# Substitutions in a minibinder against a Coccomyxa cupin type-2 domain-containing protein

Target sequence: MALTVEKWDSNAHGELNRPAMLRKLQNEGYDTTVYTFGPGTVFGDHSHSVDKKDAILGGRFLFRMGGEEVILEPGDQLEVPKGKTHYAACVGSEPVTFVDASRY

Starting minibinder sequence: SLSPEERKRLEAEAEKDMKKYIKENPDEFLDEDGNVELTRETIDELIDYFRDKYGPNSDMYKVAKKVLEEKVQNSV

Folding the sequences together gives this model.
Amino acid sequence: MALTVEKWDSNAHGELNRPAMLRKLQNEGYDTTVYTFGPGTVFGDHSHSVDKKDAILGGRFLFRMGGEEVILEPGDQLEVPKGKTHYAACVGSEPVTFVDASRY
Amino acid sequence: SLSPEERKRLEAEAEKDMKKYIKENPDEFLDEDGNVELTRETIDELIDYFRDKYGPNSDMYKVAKKVLEEKVQNSV
């Protein structure tokens, strides 16, 4: 099945920026941490015991799950169900800044 | 080797110690709004902090290093 990427809705949340993304995710009940990793960083296949959402603030983030692959760009958000094996990598020439959002 | 209960206790102490250290060093670890932002470099700084404070052969350092390396892996 194709991955469902949530796009940034500026009518609902205003112009995309870090405070707006963090507020949106926290209002959805997530605990949030911001990470920045350089080009070529790889997150090999793994899973989590909690539901997560990855939300991109900068750079290009390759994400692979369930045999499907997508490149996430700023504003893109992707839910990762607990127990679901996934892979990710920072691609392109710029660092990736993203929000790791976890909900228990 | 540590029992599961001892490991869990040290993990909790490492998290508490790390949070205090981050709070004491805001220019290194916090963005302009006070939110924690982590990079490979700041994770390595936290690992170095535990090595310097507790020693490279201590159980605390070994547990904290593992927690921090897993934090990178589990960030996604």

The site on the target had two neighboring parts. One was a strand running from Thr33 to Phe37, together with the helical residues Arg18, Pro19 and Leu22, and it met a binder loop. The other was a pocket lined with aromatic residues and histidines, which received the end of the binder's third helix and its terminal Val76.

All structures and binding effects described here were computed, not measured. Each mutant was built from and compared with the current lead, initially the starting design.

## p.Ser75Pro

Binder Ser75, at the end of helix 3, rested against target Tyr35 and Phe98. With proline there, the mutant scored below the current lead and could not be placed reliably on the target. Proline lacks an amide hydrogen and restricts the backbone, so it may have distorted the binder's tip.

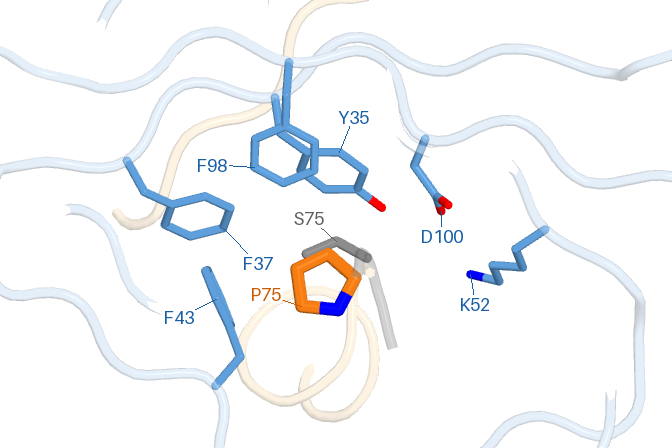
The p.Ser75Pro substitution near target Tyr35, Phe37, Phe43 and Phe98, with the old side chain gray, the new one orange and target residues blue. Dashes in these pictures mark polar contacts in a single prediction; the discussion ignores those that don't recur across predictions.

## p.Asn35Arg

In the binder loop, Asn35 lay against target Leu22. Replacing it with arginine was expected to reduce affinity. The mutant's binding position was uncertain, so any explanation is tentative, but a long, charged side chain may be a poor neighbor for leucine.

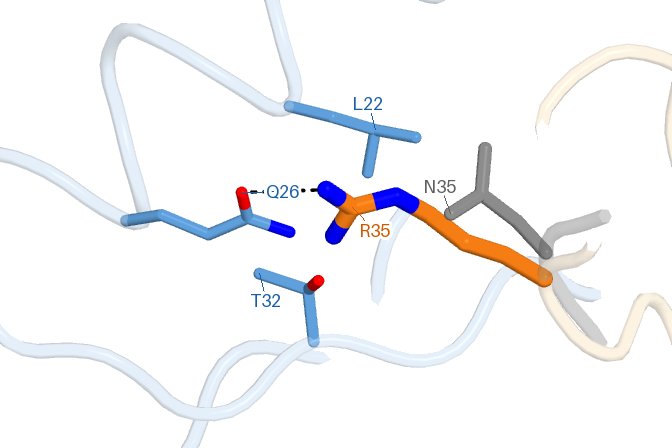
The p.Asn35Arg substitution with target Leu22, Gln26 and Thr32.

## p.Val72Thr

Val72, in binder helix 3, made a nonpolar contact with target Phe37. The threonine mutant scored below the current lead. Thr72 only grazed target Phe37 and Phe43, binder Gln73 lost its hydrogen bond to the target Gly44 backbone, and binder Val76 left target Phe63. Threonine resembles valine in shape, but its hydroxyl probably suited this aromatic surface less well than a methyl group.

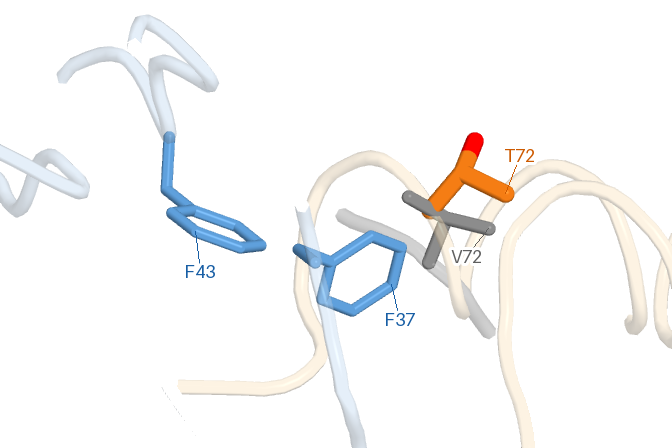
The p.Val72Thr substitution beside target Phe37 and Phe43.

## p.Ser75Phe

This substitution put a large ring in place of binder Ser75, the neighbor of target Tyr35 and Phe98. It was expected to reduce affinity sharply, and no dependable arrangement of the complex emerged. Aromatic surroundings can attract another ring, but this space was probably too tight for one.

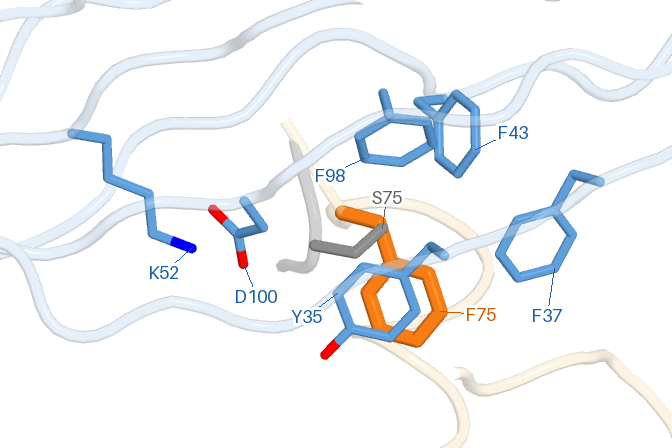
The p.Ser75Phe substitution among target Tyr35, Phe37, Phe43 and Phe98.

## p.Asp33Tyr

Binder loop residue Asp33 made only marginal contact with target Pro19. With tyrosine in its place, the mutant scored above the starting design and became the current lead. Tyr33 lay against both Arg18 and Pro19 of the target, although binder Arg40 loosened its contact with target Phe37. A broad ring can cover a proline and the flat end of an arginine, which likely made use of surface that the short aspartate had left exposed.

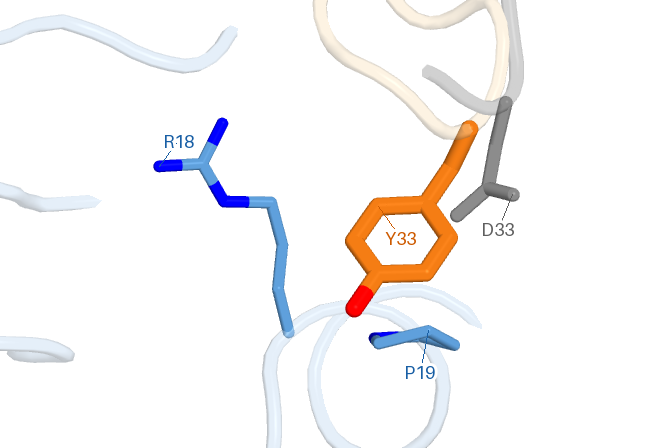
The p.Asp33Tyr substitution next to target Arg18 and Pro19.

## p.Gln73Tyr

Gln73, in binder helix 3, hydrogen-bonded to the target Gly44 backbone and reached target His46 through both its side chain and its backbone. Tyrosine here was expected to reduce affinity. It bonded to the backbones of target Gly44 and Asp45 and kept its own backbone bond to His46, but its side chain now leaned on that histidine without hydrogen-bonding to it. Glutamine's flexible amide may have matched this polar loop better.

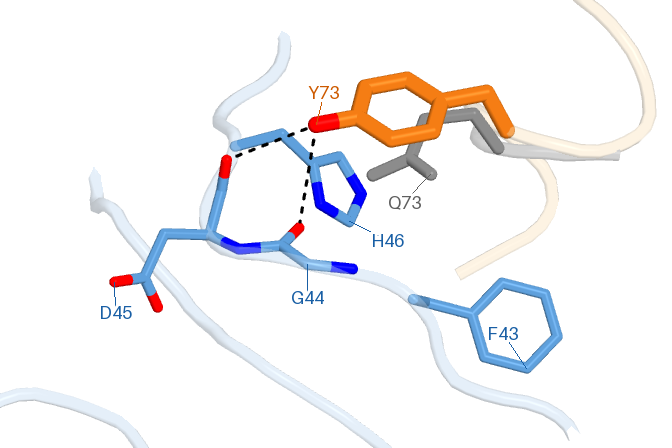
The p.Gln73Tyr substitution with target Phe43, Gly44, Asp45 and His46.

## p.Ser75Pro in the Tyr33 background

Proline again replaced binder Ser75, which still sat against target Tyr35 and Phe98. The mutant scored far below the current lead.

Pro75 kept those neighbors and added target Phe37 and Phe43. Binder Val36, Asn74 and Val76 also gained contacts, with target Val34, His46 and Asp54 respectively. However, binder Val72 came away from target Phe37, and the binder Gln73 side chain lost its hydrogen bonds to target Gly44 and His46. The new contacts apparently could not compensate for disturbing the helix end.

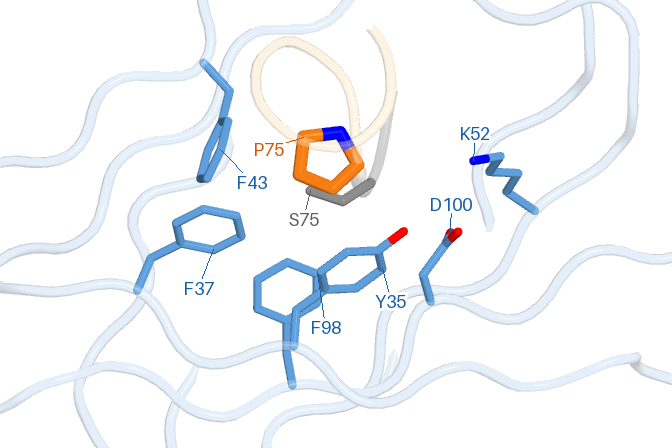
The p.Ser75Pro substitution amid target Tyr35, Phe37, Phe43 and Phe98.

## p.Val36Pro

Val36, in the binder loop, only brushed target Val34. A change to proline was expected to reduce affinity. Pro36 made the same faint contact, so the contacts did not explain the result. Valine may have helped the loop hold its shape.

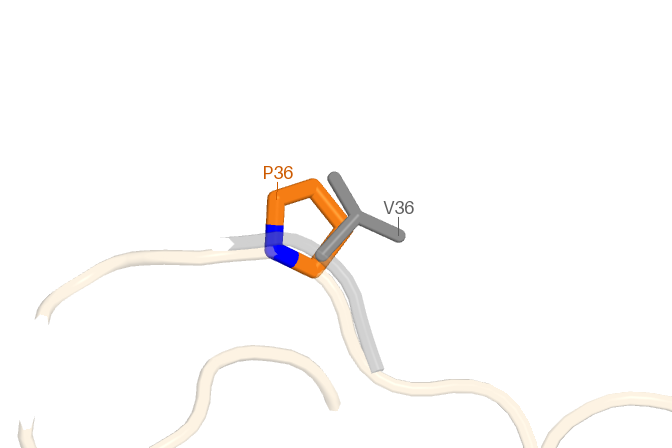
The p.Val36Pro substitution, with no target residue close enough to be drawn.

## p.Val72Leu

Leucine, longer by one carbon, replaced binder Val72 at its contact with target Phe37. This mutant scored well below the current lead, and its placement on the target was unreliable. Taken with the threonine result, this suggested that the position needed both a nonpolar surface and valine's compact shape.

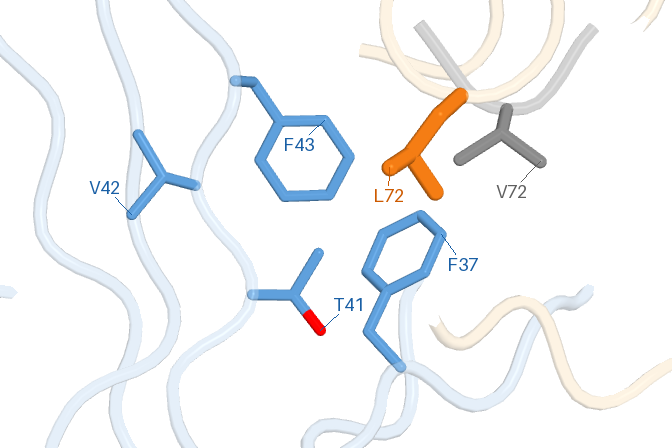
The p.Val72Leu substitution near target Phe37, Thr41, Val42 and Phe43.

## p.Val36Asn

Binder Val36, with its light touch on target Val34, was changed to the polar asparagine. A large reduction in affinity was expected, and the model did not settle on a trustworthy complex. Losing so faint a contact hardly explained this. Valine favors an extended backbone more than asparagine or proline does, so it may have been supporting the loop's conformation.

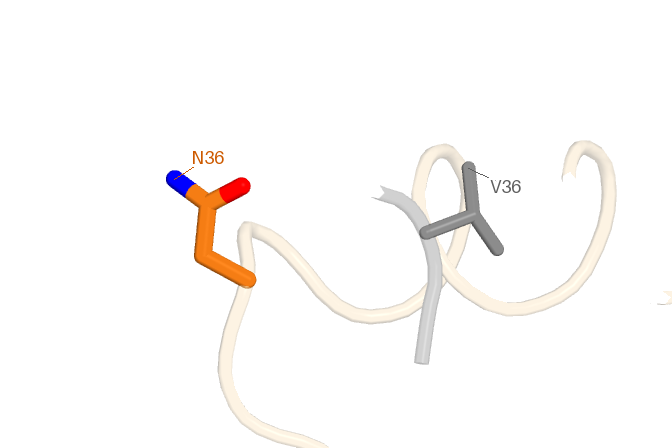
The p.Val36Asn mutant laid onto the earlier design's pose, with no target residue close enough to be drawn.

## p.Glu37Ser

Binder loop residue Glu37 formed a salt bridge with target Arg18, lay against target Val34 and hydrogen-bonded to target Thr36. The serine mutant scored below the current lead. Ser37 retained only a hydrogen bond to Arg18, while binder Val36 gained backbone pairing with target Val34. A short, neutral side chain probably could not replace glutamate's charge and reach.

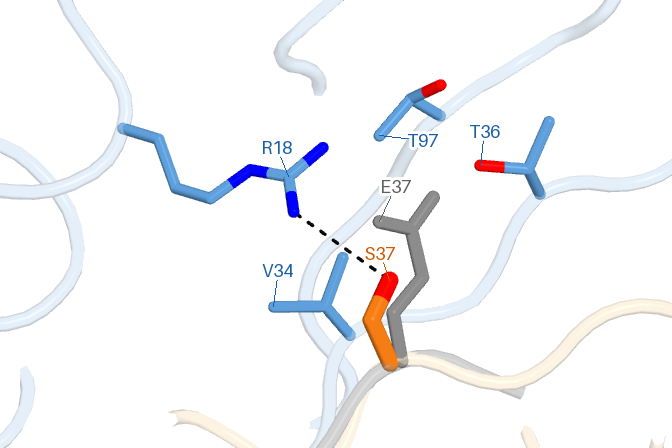
The p.Glu37Ser substitution with target Arg18, Val34, Thr36 and Thr97.

## p.Leu38Phe

Leu38 paired the binder loop's backbone with that of target Val34 and Thr36, and its side chain met target Tyr35. Phenylalanine was expected to enhance affinity, and this mutant, which retained Tyr33, became the current lead.

Phe38 preserved the backbone pairing and the Tyr35 contact while extending to target Thr33. Binder Lys71 also came to rest against target Tyr35. The larger ring likely covered more of the strand without displacing the hydrogen bonds that aligned the two chains.

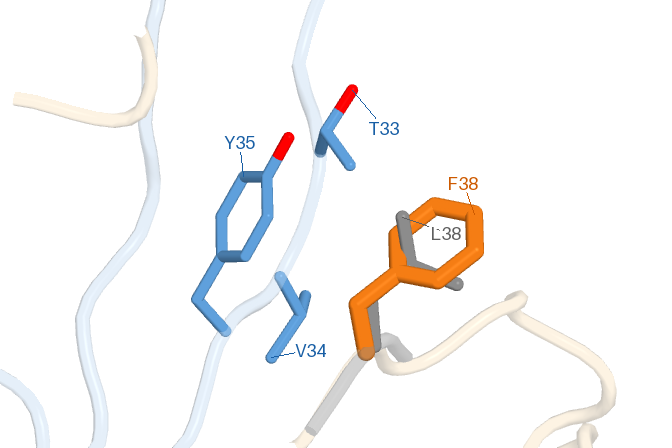
The p.Leu38Phe substitution against target Thr33, Val34 and Tyr35.

## p.Arg40Tyr

By this stage Arg40, in binder helix 2, only skimmed target Thr36 and Phe37. With tyrosine substituted, the mutant scored below the current lead. Tyr40 made fuller contact, against target Phe37 and Thr41, so the contacts gave no clear reason for the decline. Added packing alone did not guarantee a better prediction.

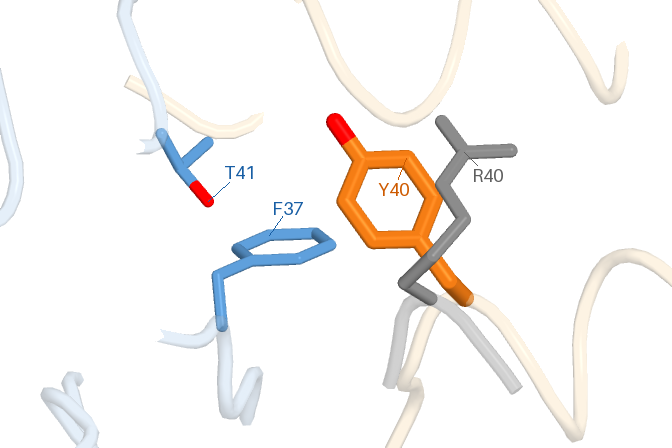
The p.Arg40Tyr substitution beside target Phe37 and Thr41.

## p.Ser75Pro in the Tyr33 and Phe38 background

Binder Ser75, still adjoining target Tyr35 and Phe98, was exchanged for proline in the updated lead. The substitution was expected to reduce affinity greatly.

Pro75 again added target Phe37 and Phe43, while binder Asn74 reached target His46 and binder Val76 reached target Asp54. This time binder Gln73 lost its hydrogen bonds to target Gly44 and His46 entirely, including the one from its backbone. The repeated pattern suggested that proline shifted the tip at the expense of this polar anchor.

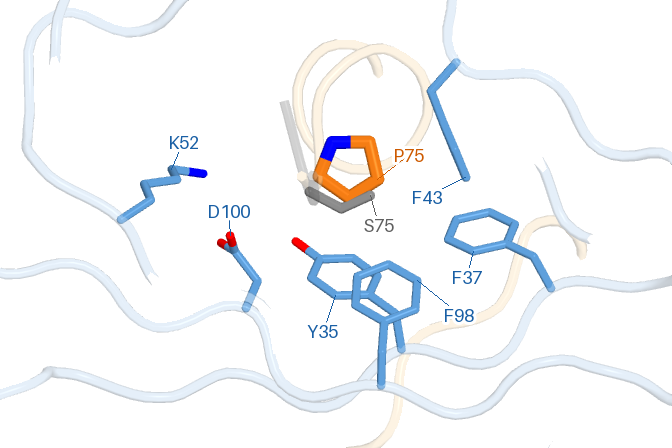
The p.Ser75Pro substitution surrounded by target Tyr35, Phe37, Phe43 and Phe98.

## p.Glu37Lys

Lysine reversed the charge of binder Glu37, the partner of target Arg18, Val34 and Thr36. The resulting mutant scored far below the current lead. Lys37 found no stable partner on the target. Binder Asp31 also lost its packing against target Arg18, binder Phe38 its backbone bond to target Val34, and binder Gln73 its bond to target Gly44. Repulsion from Arg18 would explain why reversing the charge cost more than removing it with serine.

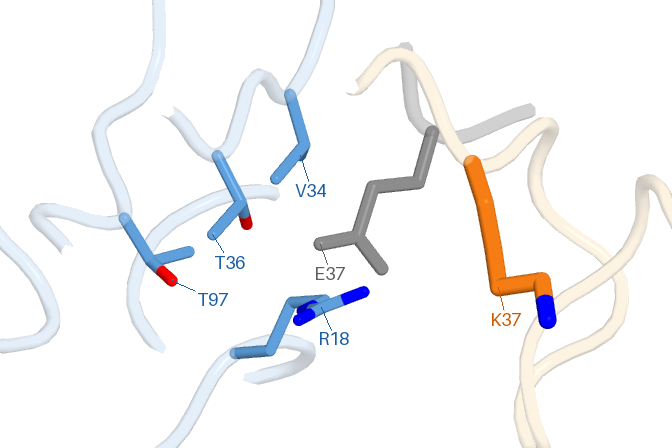
The p.Glu37Lys substitution near target Arg18, Val34, Thr36 and Thr97.

## p.Tyr33Ile

Binder Tyr33, which covered target Arg18 and Pro19, was replaced with isoleucine. This was expected to reduce affinity substantially, and the mutant's position on the target could not be established. Since tyrosine outscored both aspartate and isoleucine, its advantage probably came from the flat ring rather than from hydrophobicity alone.

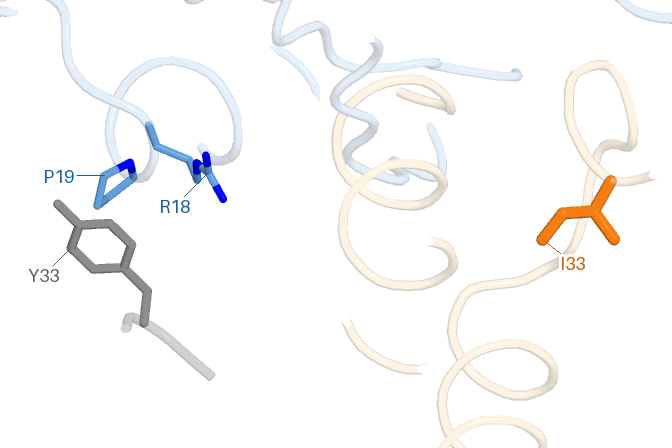
The p.Tyr33Ile mutant laid onto the earlier design's pose, with target Arg18 and Pro19.

## The resulting design

The best design overall carried p.Asp33Tyr and p.Leu38Phe. It scored far above the starting design, and its interface was predicted with confidence.

Final minibinder sequence: SLSPEERKRLEAEAEKDMKKYIKENPDEFLDEYGNVEFTRETIDELIDYFRDKYGPNSDMYKVAKKVLEEKVQNSV

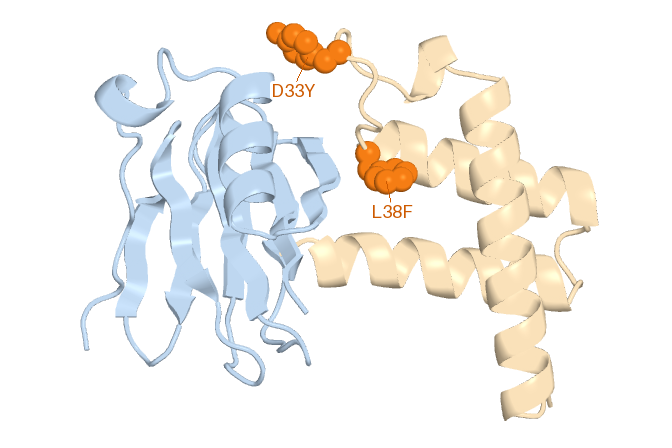
The whole final complex, with the target pale blue, the binder pale orange and the side chains that differ from the start as orange spheres.

## What the predictions favored at this target

In the binder loop, the predictions favored aromatic side chains at two positions: Tyr33 over target Arg18 and Pro19, and Phe38 over target Thr33 and Tyr35, with its backbone paired to the strand. They also favored negative charge facing target Arg18, supplied by binder Glu37 alongside the untested Asp31. Binder Val36 was preferred to proline or asparagine despite its minimal contact.

At the pocket, they favored the binder's original residues: compact, nonpolar Val72 against target Phe37, hydrogen-bonding Gln73 at target Gly44 and His46, and small Ser75 between target Tyr35 and Phe98. Binder Val76 nestled among target Phe43, Phe61, Phe63 and Phe98, with its backbone bonded to target His46, His48 and His86. Binder Asn74 met target His48 and Lys52, and binder Lys71 met target Tyr35. These last three binder positions were never varied, so their preferences remained unknown.

The binder changes to avoid, according to the predictions, were proline or a bulky ring at position 75, a longer or polar side chain at 72, and loss or reversal of the charge at 37. Isoleucine at 33, arginine at 35 and tyrosine at 40 or 73 were also disfavored.